The target was small ribosomal subunit protein eS17 from the DPANN group.

Target sequence: MGRIKTAPIKSITWKLVQGHKDKLKTDFKENKAIVGSLLDIPSKPIRNKIAGYVTRIMKKEQEPKPIPRIHREPKGEMENA

Starting antibody Fv, with the heavy and light chains each numbered sequentially: VH: EVQLQQSGPELVKPGASVKISCKASGYTFTSSGMNWVKQSHGKSLEWIGDILVEIGLISYNQKFKARATLTVDKSSSTAYMELRSLTSEDSAVYYCVKEVVYYDDDYDKQVWGTGTTVTVSS VL: DIVMTQSPASLAVSLGQRATISCRASKSLRFGGYNSLHWYQQKPGQPPKLLIYLASTLQSGVPVRFSGSGSGTDFTLNIHPVEEEDVATYYCQHTYSYPRTFGSGTKLEIK

The predicted pose of the binder on its target:
């Protein structure tokens, strides 16, 4: 069973966001259709997961509060905030 | 340890093509994308494009789209960049760069290839 | 295309002092709660090396004398204290959208 791991899904998601900001929405159902039109991925669960991540990112973009509550690099290693 | 070994220097004539290889080791080749970057004579850096290895999804910089082709060979963990219709302006060092997802908690160190010098002369 | 404007083009700083390098983007790089701006160091004969990503996060193994700040369109790389090994050209880059673009570079020298 050739499943795409989480790391490639995140890479695909951010590539779509970088290339198609103007087309992507804040609604999951709309984004599911848009992702399906942009990618030829036969697996519905994988496509839905990408659409979910896209939707979360687009919703966060509309909101003025981007700051994570804890922070940043704890000790020279990078942390995703 | 992650390494990107590129093919050796190329001396070519105007109008020719070049195909540069980038062999990856030390990580799962299909887990990330590969970027290609041009640097003219130790000056400005230009992004050529990227390819997501797992699914073959490519984005090109419009400046290069008509003449560049990005491909991968998963079986040999090798990425390729072909540049066609070369002119003297294409004389540069070309790098492959392992894609990183900056927003991932398991962020690995970004890795650049060894560089491939292309010289276009008549 | 987003234009990345670096200043100064070259900079001479005494050992132990502060070097300040500016990068301005023609469009805000803020997206999804992040500033998609990254800083690189390049020494002669070497590929660029990532120093700072997402404007202010230090890459693993990079000395804490490097720091980044700024948001939106205006970003700064600081080096304090400057050491001899810091002689290099510094580039900013965005990954906000395609194409990804770099600044024209700032050459740091010791005076």
């Amino acid at each position: 069973m050739g499943r795409i791991k989480t790391a490639p899904i995140k890479s695909i998601t951010w590539k779509l966001v970088q290339g198609h900001k103007d087309k992507l929405k804040t609604d999951f159902k709309e984004n599911k259709a848009i992702v399906g039109s942009l990618l030829d991925i036969p697996s519905k669960p994988i496509r839905n997961k990408i659409a979910g991540y896209v939707t979360r990112i687009m919703k966060k973009e509309q909101e003025p509060k981007p700051i994570p509550r804890i922070h940043r690099e704890p000790k020279g290693e990078m942390e995703n905030a | 340890e992650v390494q990107l070994q590129q093919s050796g220097p190329e001396l070519v004539k105007p109008g020719a093509s070049v195909k540069i290889s980038c062999k990856a080791s030390g990580y799962t080749f299909t887990s990330s994308g590969m970027n290609w970057v041009k640097q003219s004579h130790g000056k400005s850096l230009e992004w050529i494009g990227d390819i997501l290895v797992e699914i073959g999804l490519i984005s090109y910089n419009q400046k290069f789209k008509a003449r560049a082709t990005l491909t991968v060979d998963k079986s040999s963990s090798t990425a390729y960049m072909e540049l066609r219709s070369l002119t003297s302006e294409d004389s540069a060092v070309y790098y492959c760069v392992k894609e990183v997802v900056y927003y991932d908690d398991d962020y690995d160190k970004q890795v650049w290839g060894t560089g491939t010098t292309v010289t276009v002369s008549s | 295309d987003i234009v990345m404007t670096q200043s100064p083009a070259s900079l001479a700083v005494s050992l132990g002092q502060r070097a300040t390098i500016s990068c301005r983007a023609s469009k805000s790089l803020r997206f999804g709660g992040y500033n998609s701006l990254h800083w690189y160091q390049q020494k002669p004969g070497q590929p660029p090396k990532l120093l700072i990503y997402l404007a202010s996060t230090l890459q693993s193994g990079v000395p804490v004398r490097f720091s980044g700040s700024g948001s939106g369109t205006d970003f700064t790389l600081n080096i304090h204290p400057v050491e001899e090994e810091d002689v290099a050209t510094y580039y900013c880059q965005h990954t906000y959208s395609y194409p990804r673009t770099f600044g024209s570079g700032t050459k740091l020298e010791i005076k």

All structures and outcomes were computed rather than measured, so every statement about binding is a prediction.

The first mutant, heavy D to E at position 50 with heavy D to S at position 105, was predicted to bind less strongly than the starting design, which remained the baseline. Heavy E50 kept the salt bridge to target K15, and heavy position 105 had no stable contact in either form. The pose shifted, bringing heavy Y102 against target K10, T13 and W14 but breaking the hydrogen bond from light R100 to target Q18. The longer acid may have displaced the binder, although its effect was not isolated.

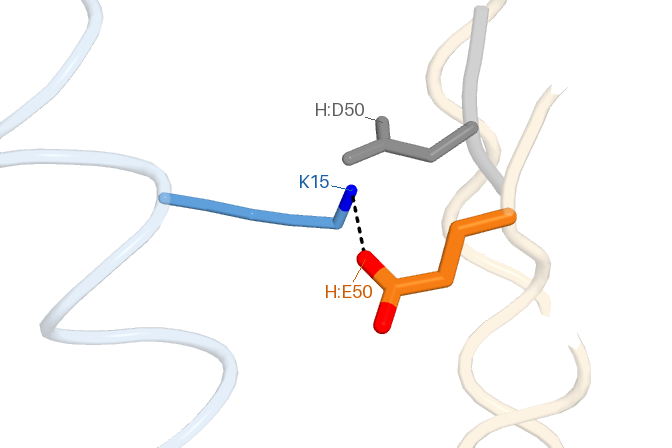
Heavy D to E at position 50 beside target K15, with the old side chain in gray, the new one in orange and target residues in blue. The close-ups each come from a single predicted structure, whose polar contacts are dashed; the text goes by what most predictions agree on, which may be fewer bonds.

For heavy D to G at position 50 with heavy Y to L at position 103, predicted binding was greatly weakened. No reliable pose emerged. Glycine could not replace the salt bridge to target K15, and leucine lacked the aromatic ring that had rested on target W14. Either loss could have contributed.

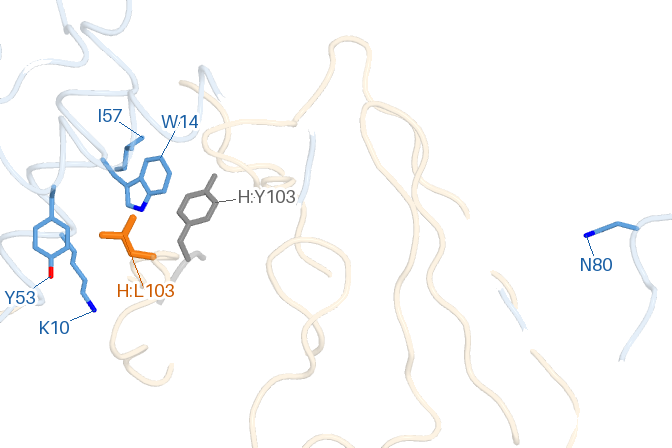
Heavy Y to L at position 103, with target K10, W14 and I57.

Computationally, the mutant carrying heavy Y to R at position 102 and light R to K at position 100 bound comparably to the baseline and was not retained. Heavy R102 only grazed the target, and light K100 lost the hydrogen bond to target Q18. In the shifted pose, heavy L52 left target K15, while heavy Y103 reached target I57 and light Y98 formed a backbone hydrogen bond with target Q18. These changes may have offset one another.

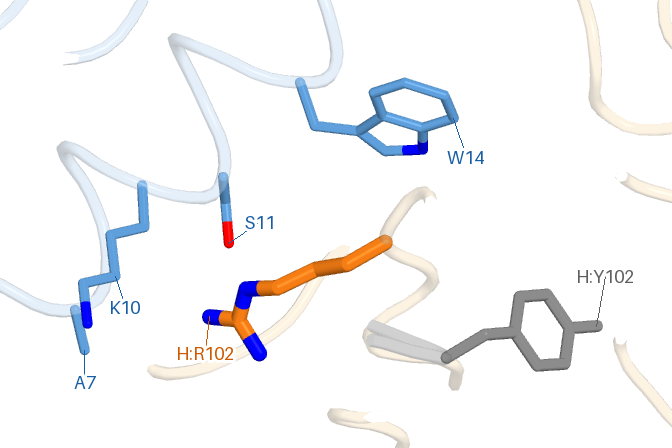
Heavy Y to R at position 102 near target A7, K10, S11 and W14, with the old binder superposed on the new pose.

Relative to the baseline, light Q to E at position 59 with light Y to T at position 98 made the predicted interaction much weaker. The complex could not be modeled with confidence. Light Q59 had made no lasting contact, whereas light Y98 had covered target K15, Q18 and G19. Threonine's inability to span that surface was the likelier cause.

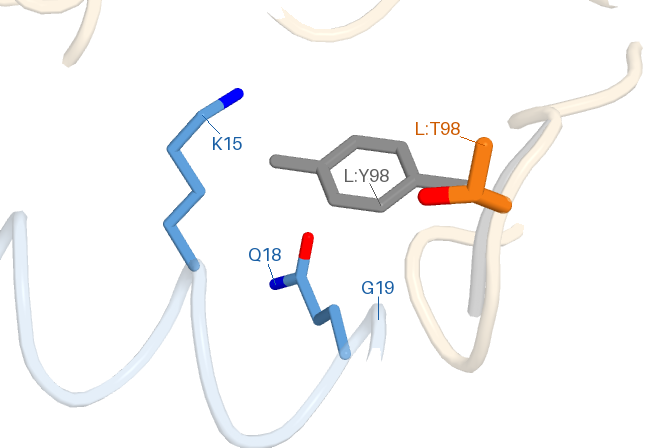
Light Y to T at position 98, superposed on the earlier pose, with target K15, Q18 and G19.

Once light G to E at position 32 was introduced, the modeled interaction weakened sharply, leaving no dependable pose. The glycine backbone had hydrogen-bonded to target E61. At such close range, glutamate plausibly crowded the target helix and was repelled by its like-charged neighbor.

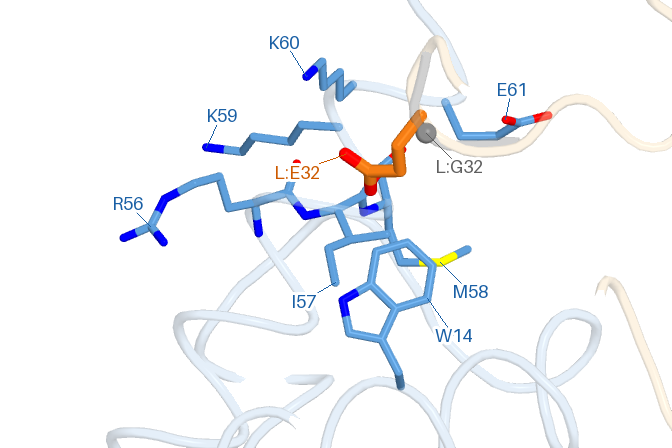
Light G to E at position 32, superposed on the earlier pose, with target W14, I57, K60 and E61.

The mutant with light Y to W at framework position 53 and light L to W at position 58 was expected to bind less strongly. Neither position engaged the target steadily, before or after. The pose moved, separating heavy E54 from target I4 and breaking the backbone hydrogen bond between light G32 and target E61, which suggested an indirect effect of the bulky rings.

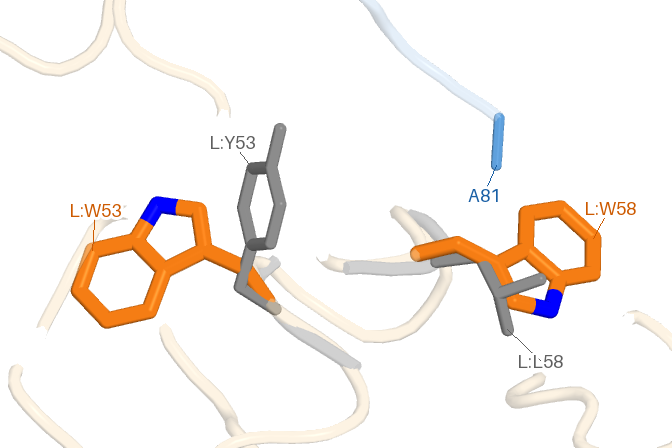
Light Y to W at position 53 and L to W at position 58, with target A81 and the old binder superposed on the new pose.

For heavy S to K at position 59 with light S to R at position 60, the prediction was weakened binding. Heavy S59 had hydrogen-bonded to target K15, but lysine, a poor partner for another lysine, merely brushed target H20. Heavy L57 also lost contact with target K15, and a new salt bridge to it from heavy E99 apparently did not compensate. Light position 60 stayed out of steady contact.

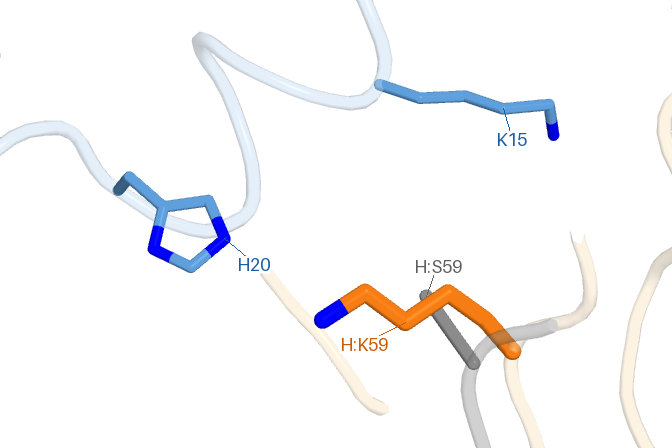
Heavy S to K at position 59, with target K15 and H20.

Computationally, the mutant carrying heavy Y to E at position 103 bound about as well as the baseline, which was kept. Glutamate still lay against target W14 and added a hydrogen bond to it, while light Y34 gained contact with the same tryptophan. An aromatic ring therefore seemed dispensable at heavy position 103.

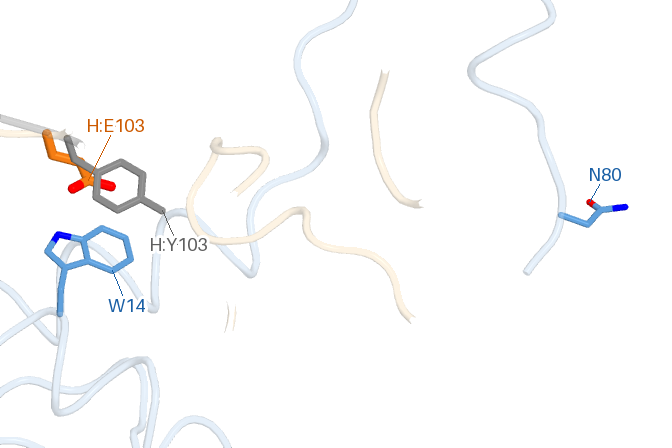
Heavy Y to E at position 103, with target W14 and N80.

Relative to the baseline, heavy Y to R at position 107 with light G to A at position 32 made the predicted interaction stronger, and this mutant became the baseline. Light A32 kept the backbone hydrogen bond to target E61, added one to target K60 and nestled against both. Light Y34 gained target W14, while light F31 lost target I57. A methyl group seemed to fit where glutamate had not. Heavy position 107 had no stable contact either way, but a contribution from it could not be excluded.

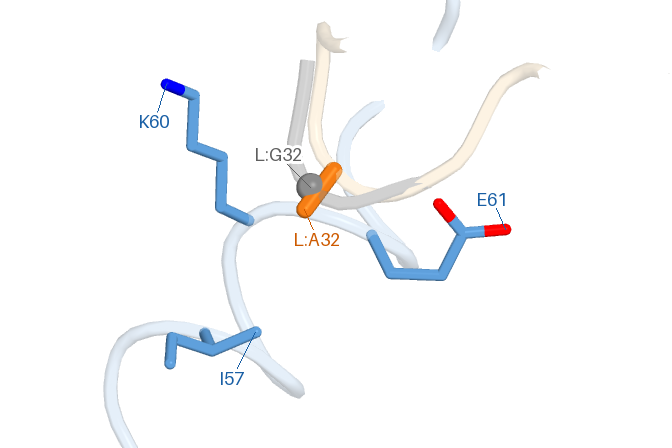
Light G to A at position 32, with target I57, K60 and E61.

Once heavy S to R at position 59 and light T to R at position 95 were introduced, predicted binding fell steeply and no credible pose remained. Heavy S59 had hydrogen-bonded to target K15, and the backbone of light T95 to target Q18. Long cations probably suited these close polar contacts poorly, consistent with the earlier lysine at heavy position 59.

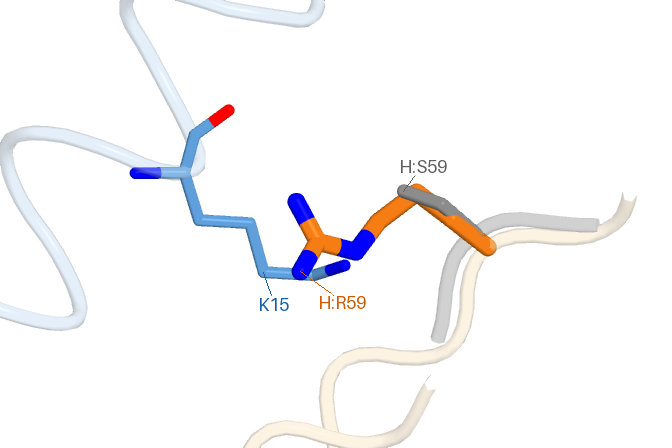
Heavy S to R at position 59, superposed on the earlier pose, with target K15.

The mutant with heavy S to N at position 31 was predicted to bind more strongly and was adopted as the baseline. Serine had only skimmed target A7 and S11, whereas asparagine sat firmly against A7. As this was the sole substitution, its slightly longer reach was a plausible source of the gain.

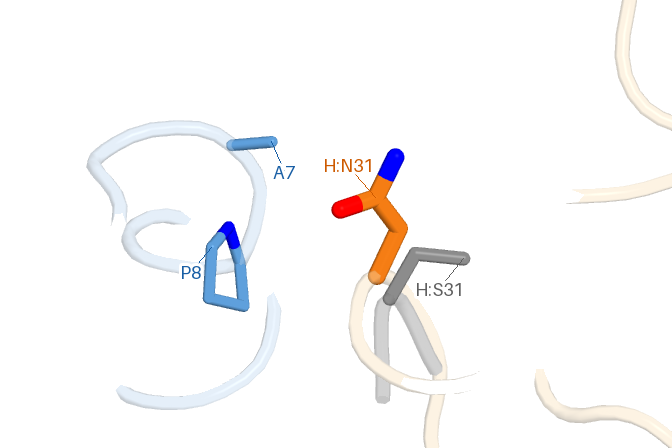
Heavy S to N at position 31, with target A7 and P8.

For heavy E to Y at position 54, predicted binding was essentially unchanged, and the baseline stood. Tyrosine kept the contact with target P8 but gave up target I4, while heavy L57 gained target L39. An aromatic ring alone thus brought no evident benefit on this nonpolar patch.

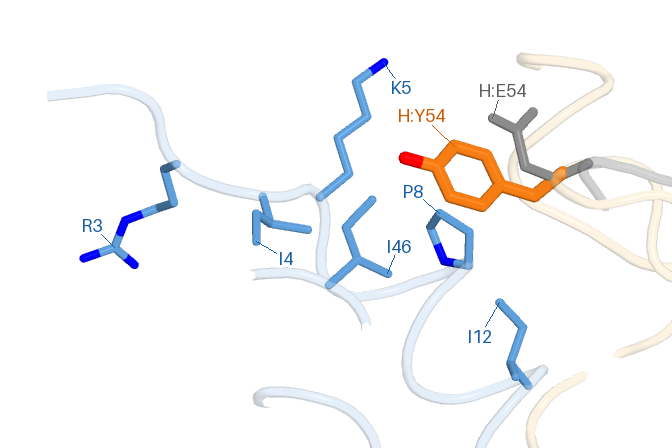
Heavy E to Y at position 54, with target I4, P8, I12 and I46.

Computationally, the mutant carrying light F to H at position 31 and light Y to E at position 34 bound far less favorably than the baseline. Its pose was too uncertain to interpret. Light F31 had lain among target W14, V17, K21, M58 and E61, and light Y34 against target W14. More polar side chains likely matched this largely hydrophobic surface poorly, though the two effects were not separated.

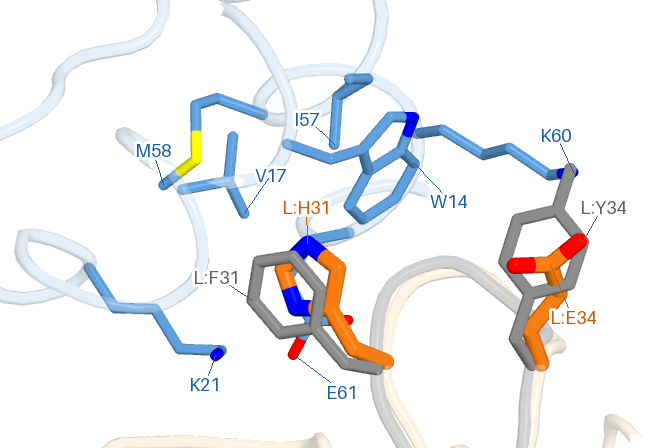
Light F to H at position 31 and Y to E at position 34, superposed on the earlier pose, with target W14, V17, K21, M58 and E61.

Relative to the baseline, heavy E to W at position 54 with heavy I to K at position 58 made the predicted interaction stronger, and both substitutions were carried forward. Where glutamate had met target I4 and P8, tryptophan covered P8, I9, I12 and I46. The pose shifted, bringing heavy N31 onto target P8 and costing light Y98 a hydrogen bond to target Q18. Heavy position 58 remained marginal to target K15, so the likelier explanation was that the larger ring filled a hydrophobic patch that tyrosine had not.

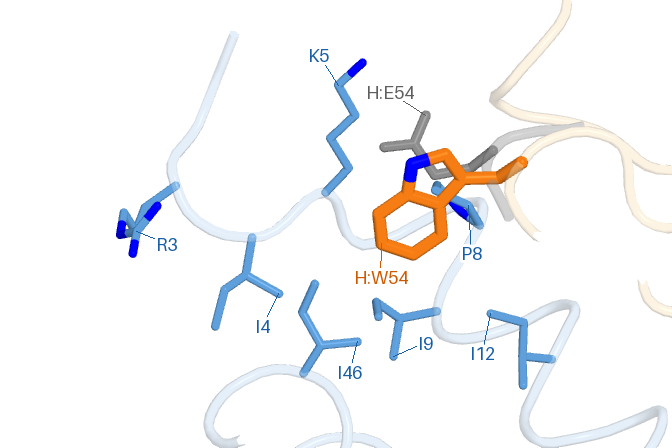
Heavy E to W at position 54, with target I4, P8, I9, I12 and I46.

Once heavy Y to L at position 102 and light S to N at position 97 were introduced, the modeled interaction persisted at about the same strength, and neither was retained. Despite a shift in pose, heavy position 102 still lacked stable contact, and light position 97 still only grazed target Q18 and K21.

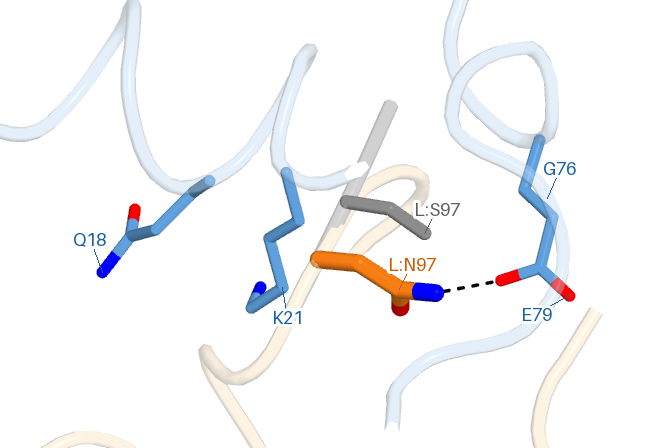
Light S to N at position 97, with target Q18 and K21.

The mutant with heavy L to V at position 57 and light A to G at position 32 was expected to bind much less strongly. Heavy V57 still touched target K15 and L39, but neighboring heavy I55 lost target I41. Light G32 kept its backbone hydrogen bond to target E61 but no longer packed against K60 and E61. This again pointed to the value of the alanine methyl, although the shorter valine may have shared responsibility.

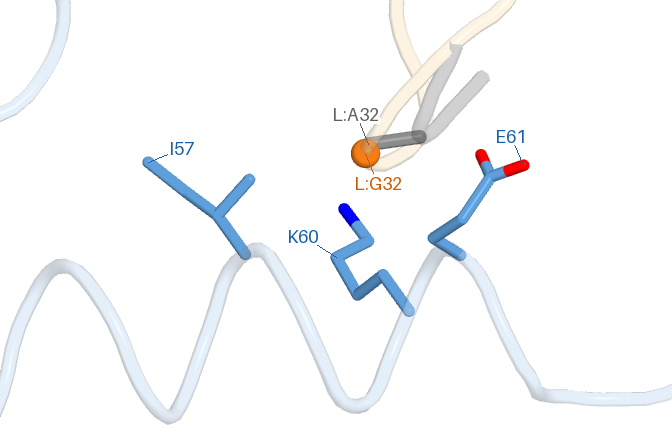
Light A to G at position 32, with target I57, K60 and E61.

The best design combined heavy S to N at position 31, E to W at position 54, I to K at position 58 and Y to R at position 107 with light G to A at position 32. It had a confidently modeled interface and was predicted to bind far better than the starting design.

Final sequence: VH: EVQLQQSGPELVKPGASVKISCKASGYTFTNSGMNWVKQSHGKSLEWIGDILVWIGLKSYNQKFKARATLTVDKSSSTAYMELRSLTSEDSAVYYCVKEVVYYDDDRDKQVWGTGTTVTVSS VL: DIVMTQSPASLAVSLGQRATISCRASKSLRFAGYNSLHWYQQKPGQPPKLLIYLASTLQSGVPVRFSGSGSGTDFTLNIHPVEEEDVATYYCQHTYSYPRTFGSGTKLEIK

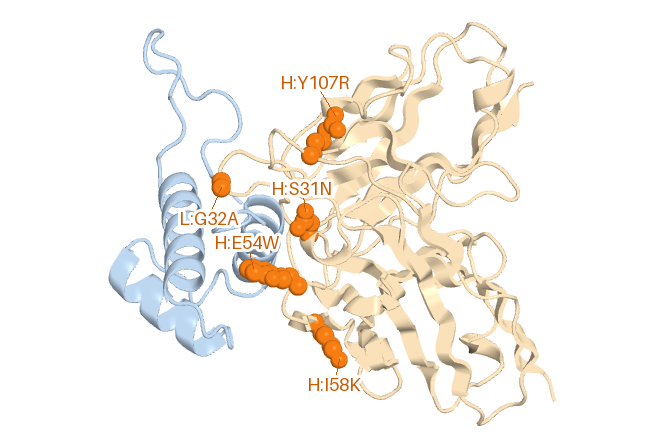
The final complex, with the target in pale blue, the binder in pale orange and side chains that differ from the start as orange spheres.

Overall, the predictions favored polar partners for the helix bearing target K15 and Q18, flanked by hydrophobic packing. Target K15 was served by a short acid at heavy position 50, a small hydroxyl at heavy 59 and tyrosine at light 98. Target Q18 drew hydrogen bonds from light R100, heavy Y103 and the light T95 backbone, and target K10 paired with heavy D104.

On one flank, the models favored tryptophan at heavy 54 over target P8, I9, I12 and I46, with asparagine at heavy 31 and aliphatic residues at heavy 52, 55 and 57. On the other, they favored aromatic rings at light 31 and 34, facing target V17, M58 and W14, and alanine at light 32 against target K60 and E61. Heavy 102 and 103 and light 97 tolerated some variation.

The predictions argued against glutamate at light 32. On the less direct evidence of paired substitutions, they also disfavored replacing heavy D50, shortening heavy L57, placing long cations at heavy 59 or light 95, adding tryptophans at light 53 and 58, and exchanging the rings at light 31, 34 and 98 for smaller or more polar side chains.